The target is an acetyltransferase from Myxococcaceae, and the binder is a 93-residue minibinder.

Target sequence: MGPNALSFYRTARRLRAAGVPLLPQVLSTLGERLHQTRLDLRAQLGEGVELGYGGIGVVVAPGVHVGPRTFLCQNVTLGERPDAPGVPRLGADVMVGAGAMVLGPVTVGDHAEIGANAVVTEDVPPGAVVAGVPARILRRKPLPPAPATV

Starting binder sequence: NAMSKEESKKLVKEEEAKGISSGREFALLLKPLADMALDIALNPESNFSKEEKEEVWELAKEAIRELAKKIGFKSKELLEEILALFRSAIMHN

In silico complex, binder last:
């Protein structure tokens, strides 16, 4: 498998970190156009982040943080709301279903699962499975080392 | 070899300016190549065969390598990454 949208994003980020002018944006734009994504270079995508179907329709706004190994299905939006300053921060090992929107200054905890087409505008606890518009918690997965009451 | 404090400062400034200038030159050449790659890949009026795309890639590869050498682009790892990205763009489908 050759370079994908993330390959463009990551090489551009490395060039940006090295202080190379202009070229980071050239490569970023090239990748975004080829793969129909918007992966702003000011976003932080952790190690092992993957995009569904090559990232088609994925939009990640500036400043968004996505933790390691999180999976973003196609048509996912991680961005702002018009009336709430700030952008999402997603933890590690999160699954974001196709078409889901995570909007505004919300925290999505590690191992959370966000259902397809869900609209998340409130914090999602670690291991929570949420769905719907607006998203609601359907259940909580057991997570070590946070044991529940006996 | 002992360099004066003034010589050291001048050298640091020259290396910083050279790095910035080198990056601008790289980008200025690579931007038109990126635009060409997008046209080849995405323009419906573009009719490049696979063989023609390979020929374009070979020319682009040599141009990128020659420019990187001319401007002293130091990271071979990043250069190979850049080359792979351009190949994937030109050969897109």
């Amino acid at each position: 498998m050759g370079p994908n949208a993330l390959s463009f994003y990551r090489t551009a980020r490395r060039l940006r970190a090295a202080g190379v002018p202009l070229l980071p944006q050239v490569l970023s734009t090239l990748g975004e156009r080829l793969h129909q994504t918007r992966l702003d270079l000011r976003a932080q995508l952790g190690e092992g982040v993957e995009l569904g179907y090559g990232g088609i329709g994925v939009v990640v706004a500036p400043g968004v943080h996505v933790g390691p190994r999180t999976f973003l299905c196609q048509n996912v939006t991680l961005g702002e709301r018009p009336d709430a300053p700030g952008v999402p921060r997603l933890g590690a090992d999160v699954m974001v279903g196709a078409g889901a929107m995570v909007l505004g200054p919300v925290t999505v905890g590690d191992h959370a699962e966000i259902g397809a087409n869900a609209v998340v505008t409130e914090d999602v606890p670690p291991g929570a499975v949420v769905a719907g518009v607006p998203a609601r918690i359907l259940r909580r997965k057991p997570l070590p080392p946070a044991p529940a009451t006996v | 070899n002992a360099m004066s404090k003034e010589e050291s400062k001048k050298l640091v400034k020259e290396e910083e300016a050279k790095g910035i200038s080198s990056g601008r030159e790289f980008a200025l050449l690579l931007k038109p190549l990126a635009d060409m790659a997008l046209d080849i890949a995405l323009n419906p009026e573009s009719n490049f065969s696979k063989e023609e795309k390979e020929e374009v890639w070979e020319l682009a590869k040599e141009a990128i390598r020659e420019l990187a050498k001319k401007i002293g682009f130091k990271s071979k790892e990043l250069l190979e990454e850049i080359l792979a990205l351009f190949r994937s763009a030109i050969m897109h489908n």

Every structure here is computed, and every change in binding reflects how a structure prediction model scores that variant's interface; nothing has been measured in a laboratory.

## Ile82Met, helix 4

Binder residue Ile82 sits on helix 4, facing the target. What happens when it becomes methionine, another hydrophobic side chain but a longer and more flexible one?

The mutation is predicted to diminish binding, so the parent sequence keeps Ile82. In the parent, Ile82 rests against the target's Leu15. Met82 leaves that residue and reaches the target's Leu23 and Leu27 instead. The surface it finds is still greasy, so lost hydrophobicity is not the obvious cause; perhaps the floppier chain is harder to hold in one place.

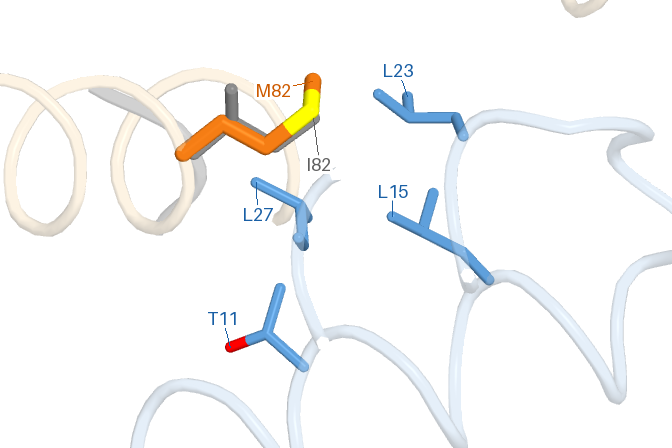
Ile82Met in close-up, with the old side chain in gray, the new one in orange, and target residues Thr11, Leu15, Leu23 and Leu27 in blue. Each close-up shows one of several predicted models, with close polar atoms joined by dashes; a bond that most other predictions lack is treated as absent in the text.

## Ala27Gly, helix 2

Binder residue Ala27 lies on helix 2, against the target's Leu22 and Leu23. What does trimming it to glycine do?

This variant is expected to be a stronger binder, and Gly27 is carried forward. The direct contacts actually thin out: Gly27 only grazes the target's Leu22, Leu23 and Val26. Elsewhere, the binder's Leu85 gains a contact with the target's Leu27. One inference is that a smaller residue here gives the two surfaces room to settle together.

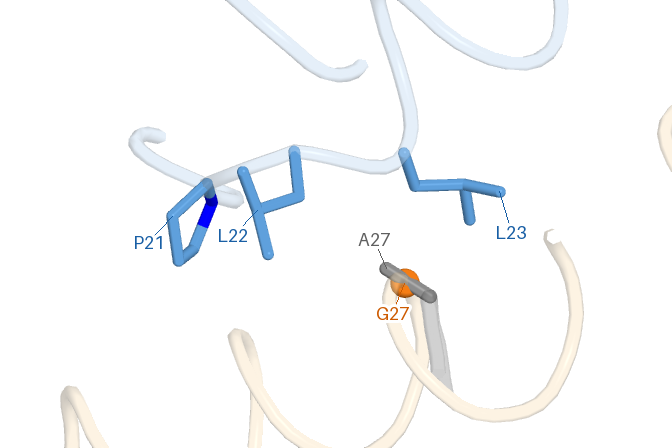
Ala27Gly in close-up, with target residues Pro21, Leu22 and Leu23.

## Leu42Gln, helix 2

Further along helix 2, the binder's Leu42 lies against the target's Arg33. Could glutamine, similar in length but polar, do the same job?

Predicted affinity falls sharply, and the parent sequence keeps Leu42. Gln42 does form a hydrogen bond to the backbone of the target's Arg33, but it gives up a hydrophobic side chain to do so. The binder's Phe73 also loses its contact with the target's Leu15. The likely lesson is that one new hydrogen bond doesn't make up for the lost greasy surface.

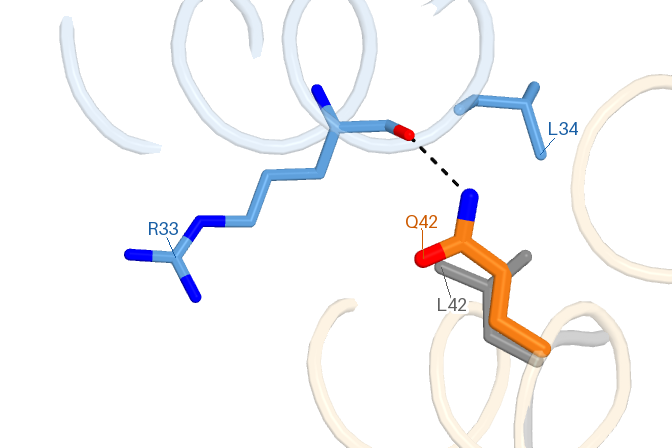
Leu42Gln in close-up, with target residues Arg33 and Leu34.

## Gly23Pro with Glu25Asp, helix 2

Two mutations arrive together on helix 2. Gly23 lightly touches the target's Val20 and Pro21, while Glu25 has no lasting contact with the target. What do proline at 23 and aspartate at 25 do as a pair?

The pair is predicted to boost binding, and both mutations join the parent sequence. The contacts hardly account for it: Pro23 still only brushes the target's Pro21, and Asp25 touches nothing steadily. Proline is more rigid than glycine, which may help, but this variant cannot say which of the two mutations matters.

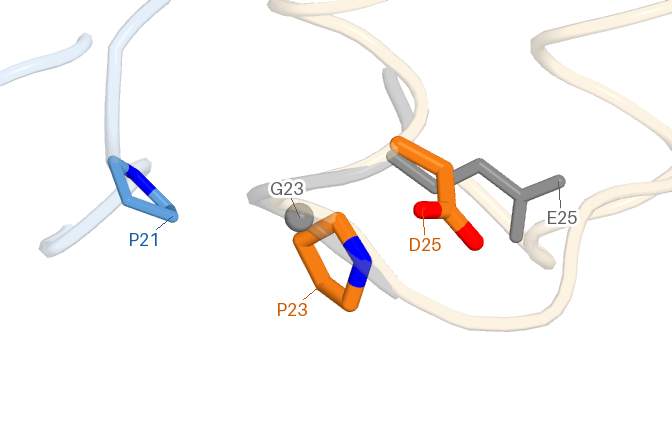
Gly23Pro and Glu25Asp in close-up, with target residue Pro21.

## Ala89Val, helix 4

Near the end of helix 4, the binder's Ala89 meets the target's Leu30. Does a larger hydrophobic residue, valine, improve on it?

The mutation is predicted to be harmless but no better, so Ala89 stays. Val89 touches more of the target, adding Phe8 and Leu34 to Leu30, and the binder's Leu42 regains contact with the target's Arg33. More contact does not translate into a higher predicted affinity; alanine may already fill this spot well enough.

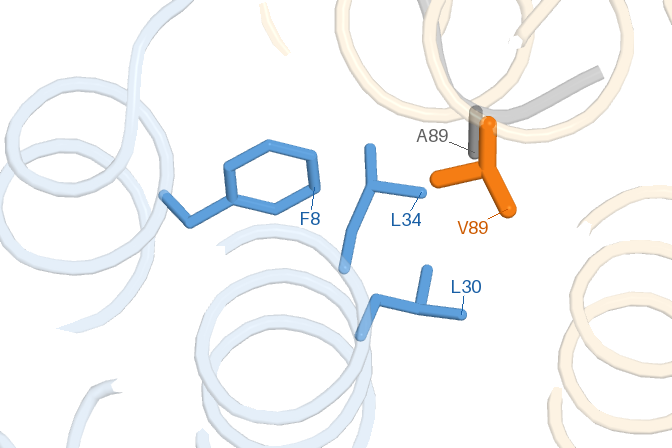
Ala89Val in close-up, with target residues Phe8, Leu30 and Leu34.

## Leu85Tyr, helix 4

The binder's Leu85 is surrounded by target residues Pro3, Ser7, Phe8 and Thr11. What if it becomes tyrosine, which is aromatic, bulkier and carries a hydroxyl?

This variant is expected to be a much weaker binder, and Leu85 is retained. The model no longer places the binder on the target with any confidence, so there are no new contacts to read. A reasonable inference is that a site this enclosed has no room for the larger ring.

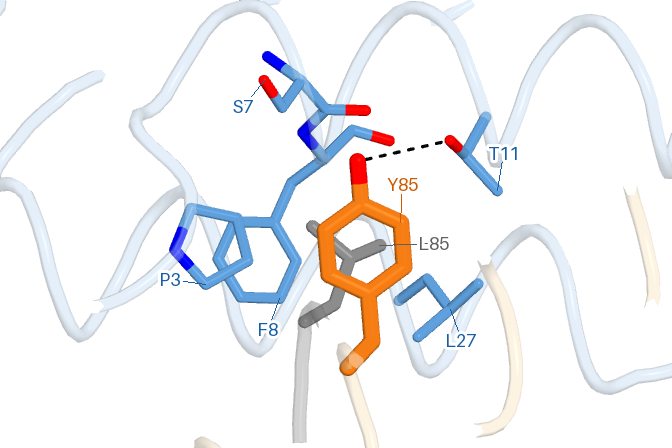
Leu85Tyr in close-up, with target residues Pro3, Ser7, Phe8, Thr11 and Leu27.

## Ile82Pro with Phe86Ser, helix 4

Now two residues on helix 4 change at once. Ile82 contacts the target's Leu15, and Phe86 contacts the target's Leu27 and Leu30. How does the binder fare with proline at 82 and serine at 86?

The double mutation is predicted to be severely harmful, and neither change is kept. The model loses a trustworthy placement altogether. Proline tends to disrupt the middle of a helix, and serine is small and polar where a large aromatic ring had been. Either could plausibly do the damage, and the pair doesn't separate them.

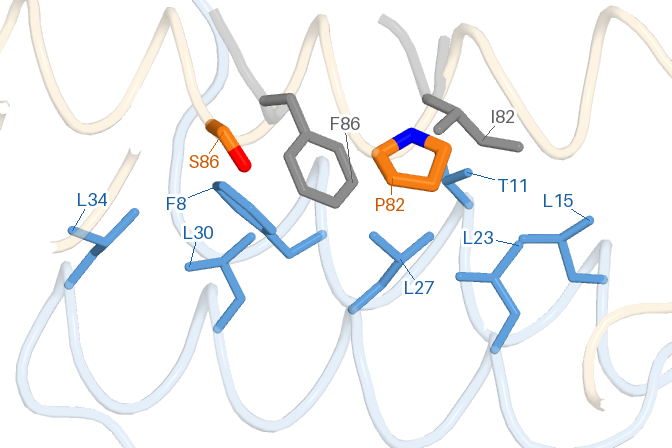
Ile82Pro and Phe86Ser, with the variant laid onto the earlier design's pose, and target residues Phe8, Thr11, Leu15, Leu23, Leu27, Leu30 and Leu34.

## Glu15Gln, helix 1

Binder residue Glu15 is on helix 1, with no steady contact with the target. Does replacing its negative charge with a neutral amide matter?

It is predicted to be helpful, and Gln15 enters the parent sequence. Gln15 doesn't contact the target either, so the interface offers no explanation. The mutation removes a charge, but how that would improve the prediction remains open.

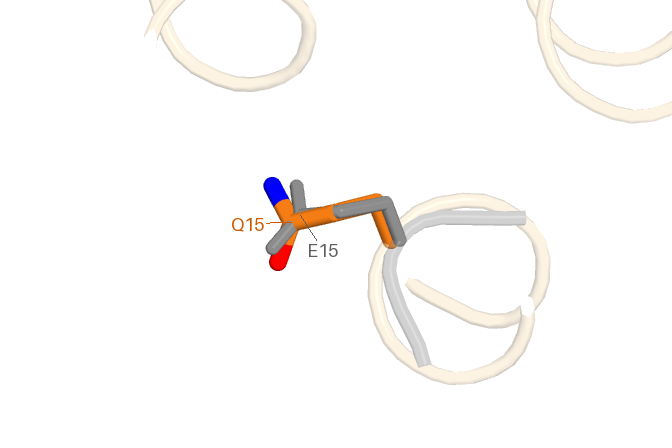
Glu15Gln in close-up, with no target residue close enough to be drawn.

## Leu78Asn with Ala84Ser, helix 4

On helix 4, the binder's Leu78 covers the target's Arg14 and Leu15, while Ala84 lightly touches the target's Pro3. What follows when they become asparagine and serine?

Predicted affinity falls steeply, and both original residues remain. Asn78 keeps only a faint touch on the target's Arg14 and loses Leu15; Ser84 has no steady contact. The binder's Arg24 also comes away from the target's Pro21. Swapping leucine for a polar side chain beside a target leucine is the likelier culprit, though the two mutations were not tested apart.

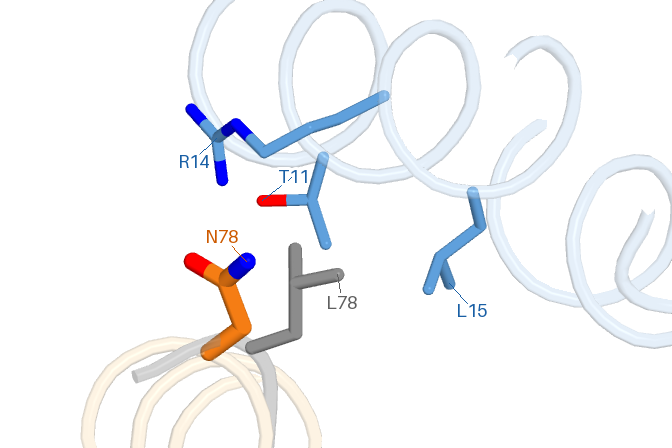
Leu78Asn in close-up, with target residues Thr11, Arg14 and Leu15.

## Pro23Ala with Phe86Asp, helices 2 and 4

This pair spans two helices. Pro23 just touches the target's Pro21, and Phe86 lies against the target's Leu27. What do alanine at 23 and aspartate at 86 do together?

The variant is expected to be a far weaker binder, and the parent sequence is unchanged. Again the model finds no reliable placement. Aspartate puts a negative charge where an aromatic ring had met a leucine, which is a plausible cause, but the change at 23 prevents a clean verdict.

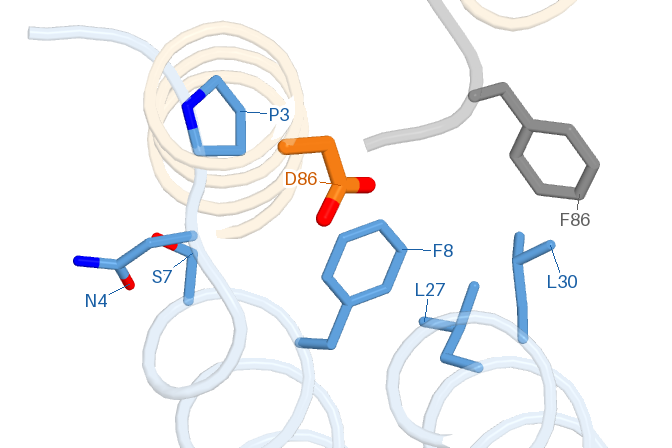
Phe86Asp, with the variant laid onto the earlier design's pose, and target residues Pro3, Asn4, Ser7, Phe8, Leu27 and Leu30.

## Lys76Glu, helix 4

Binder residue Lys76 is on helix 4 but makes no steady contact with the target. Does reversing its charge change anything?

Predicted affinity stays essentially level, and Lys76 remains. Glu76 has no steady target contact either, which fits the indifferent result: a reversed charge seems to matter little when nothing on the target is close.

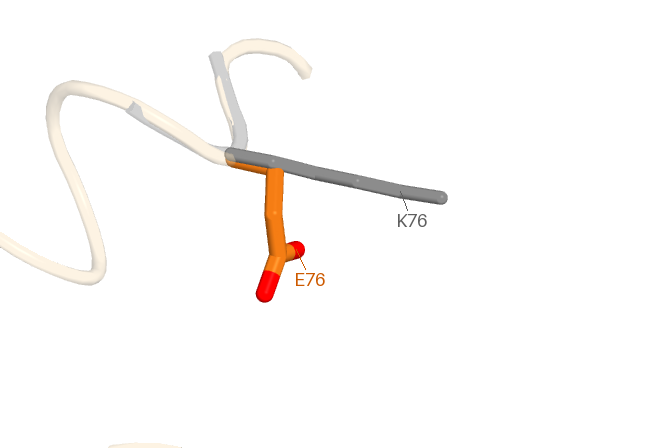
Lys76Glu in close-up, with no target residue close enough to be drawn.

## Ala34Thr, helix 2

In helix 2, the binder's Ala34 rests on the target's Leu30. Can threonine, slightly larger and carrying a hydroxyl, take its place?

The mutation is predicted to be harmless, with no gain to carry forward. Thr34 still rests on the target's Leu30, so the local contact survives. The binder's Arg24 loses its contact with the target's Pro21, apparently at little cost.

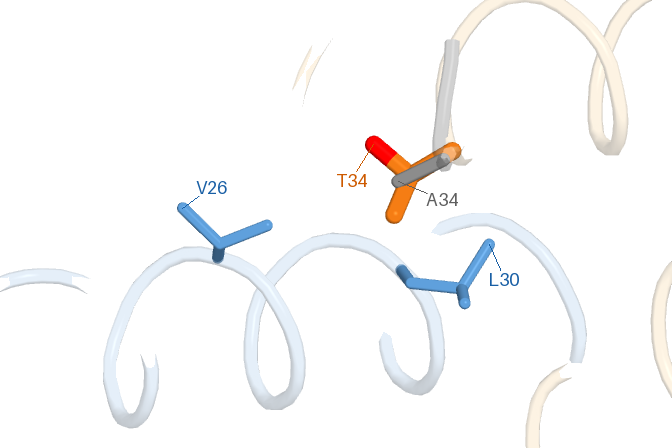
Ala34Thr in close-up, with target residues Val26 and Leu30.

## Pro23Val, helix 2

Position 23 returns, this time alone. Does valine do better than the proline now in the parent sequence?

Binding is predicted to be about the same, so Pro23 stays. Val23 makes fuller contact with the target, reaching Val20 and Pro21 where proline only skims Pro21. The extra contact brings no predicted benefit, perhaps because this is a marginal part of the interface.

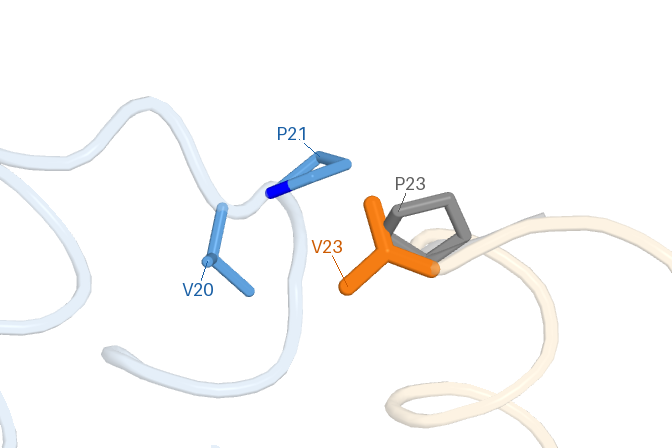
Pro23Val in close-up, with target residues Val20 and Pro21.

## Glu77Arg, helix 4

The binder's Glu77 forms a salt bridge with the target's Arg14. What happens when arginine replaces it, setting two positive charges near each other?

Surprisingly, the change is predicted to be harmless, and Glu77 stays. The salt bridge is gone and like charges sit close together, which would normally count against a variant. Perhaps this salt bridge contributes little to the prediction; the contacts do not settle it.

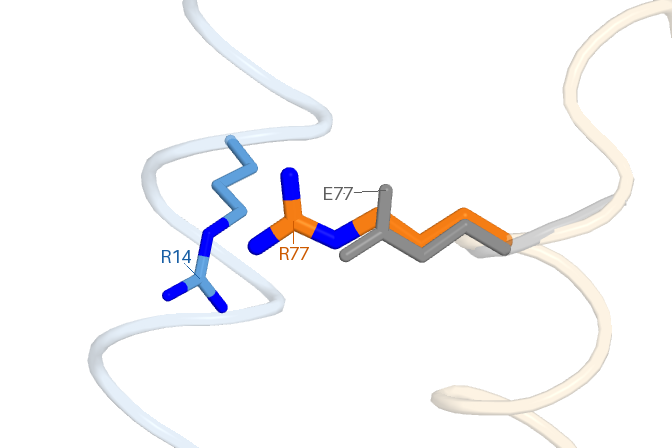
Glu77Arg in close-up, with target residue Arg14.

## Arg24Gln with Ala34Leu, helix 2

Two helix 2 residues change together: Arg24, which touches the target's Pro21 and Leu22, and Ala34, which rests on the target's Leu30. What do glutamine and leucine do in their places?

The pair is predicted to hurt binding badly, and neither mutation is kept. Yet Leu34 gains contacts, reaching the target's Val26 and Leu27 as well as Leu30, and the binder's Leu42 meets the target's Arg33 and Leu34. Against that, Gln24 loses the target's Leu22, and the binder's Phe86 loses the target's Leu27. Leucine's bulk may push the helices out of position, but the pairing leaves that unproven.

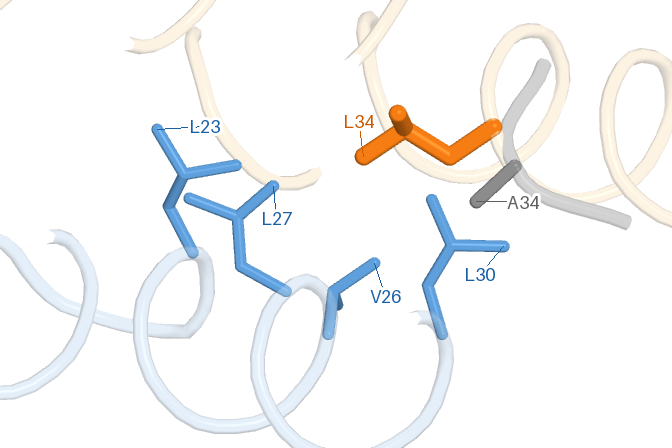
Ala34Leu in close-up, with target residues Leu23, Val26, Leu27 and Leu30.

## Leu29Ala, helix 2

Binder residue Leu29 is on helix 2 but has no steady contact with the target. Does shrinking it to alanine have any effect?

Predicted affinity rises, and Ala29 is carried forward. Ala29 doesn't touch the target either, but contacts shift elsewhere: the binder's Pro23 settles more fully on the target's Pro21 and Leu42 on Arg33, while Arg24 leaves Pro21. These shifts accompany the gain without clearly explaining it.

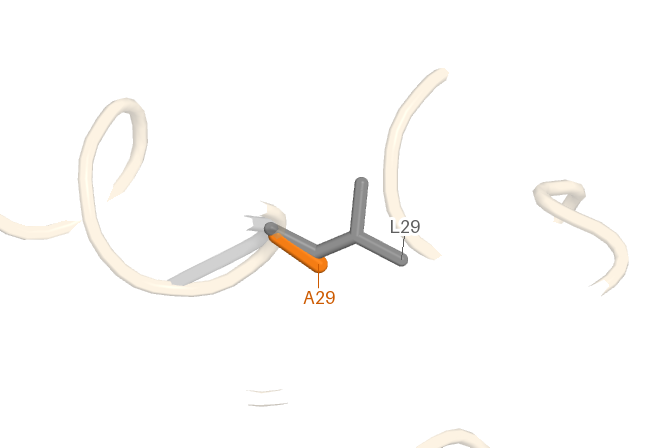
Leu29Ala in close-up, with no target residue close enough to be drawn.

## The resulting design

The best design overall is this last variant, which carries Glu15Gln, Gly23Pro, Glu25Asp, Ala27Gly and Leu29Ala. It is predicted to bind far better than the starting sequence, with a confidently modelled interface.

Final binder sequence: NAMSKEESKKLVKEQEAKGISSPRDFGLALKPLADMALDIALNPESNFSKEEKEEVWELAKEAIRELAKKIGFKSKELLEEILALFRSAIMHN

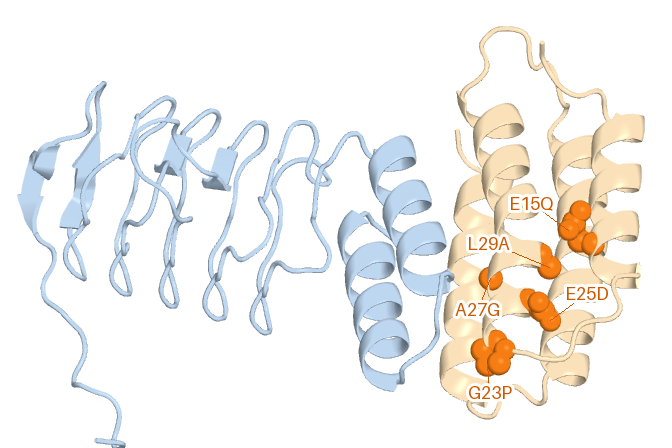
The whole final complex, with the target in pale blue, the binder in pale orange, and side chains that differ from the start shown as orange spheres.

## What this target wants from a binder

The predictions favor a binder that lays two helices against a largely greasy surface. On helix 4, positions 78, 82, 85 and 86 carry much of the interface. Leucine is favored at 85, where tyrosine fails, and isoleucine at 82, where methionine is weaker. Leucine at 78 and phenylalanine at 86 also look important, though their polar replacements were only tried alongside other mutations.

On helix 2, position 42 wants a hydrophobic side chain, and glutamine is a poor substitute. Position 27 favors glycine over alanine. Position 34 accepts alanine or threonine, while leucine is suspect but not tested alone. Position 23 tolerates proline or valine, and position 89 alanine or valine, so added contact is not a reliable sign of improvement.

Charge matters less than might be expected at 77, where losing a salt bridge costs little in the predictions. Residues away from the target still deserve attention, since the changes at 15 and 29 are predicted to help for reasons the contacts don't reveal. Above all, the predictions advise against polar groups or extra bulk where the helices meet the target's hydrophobic residues.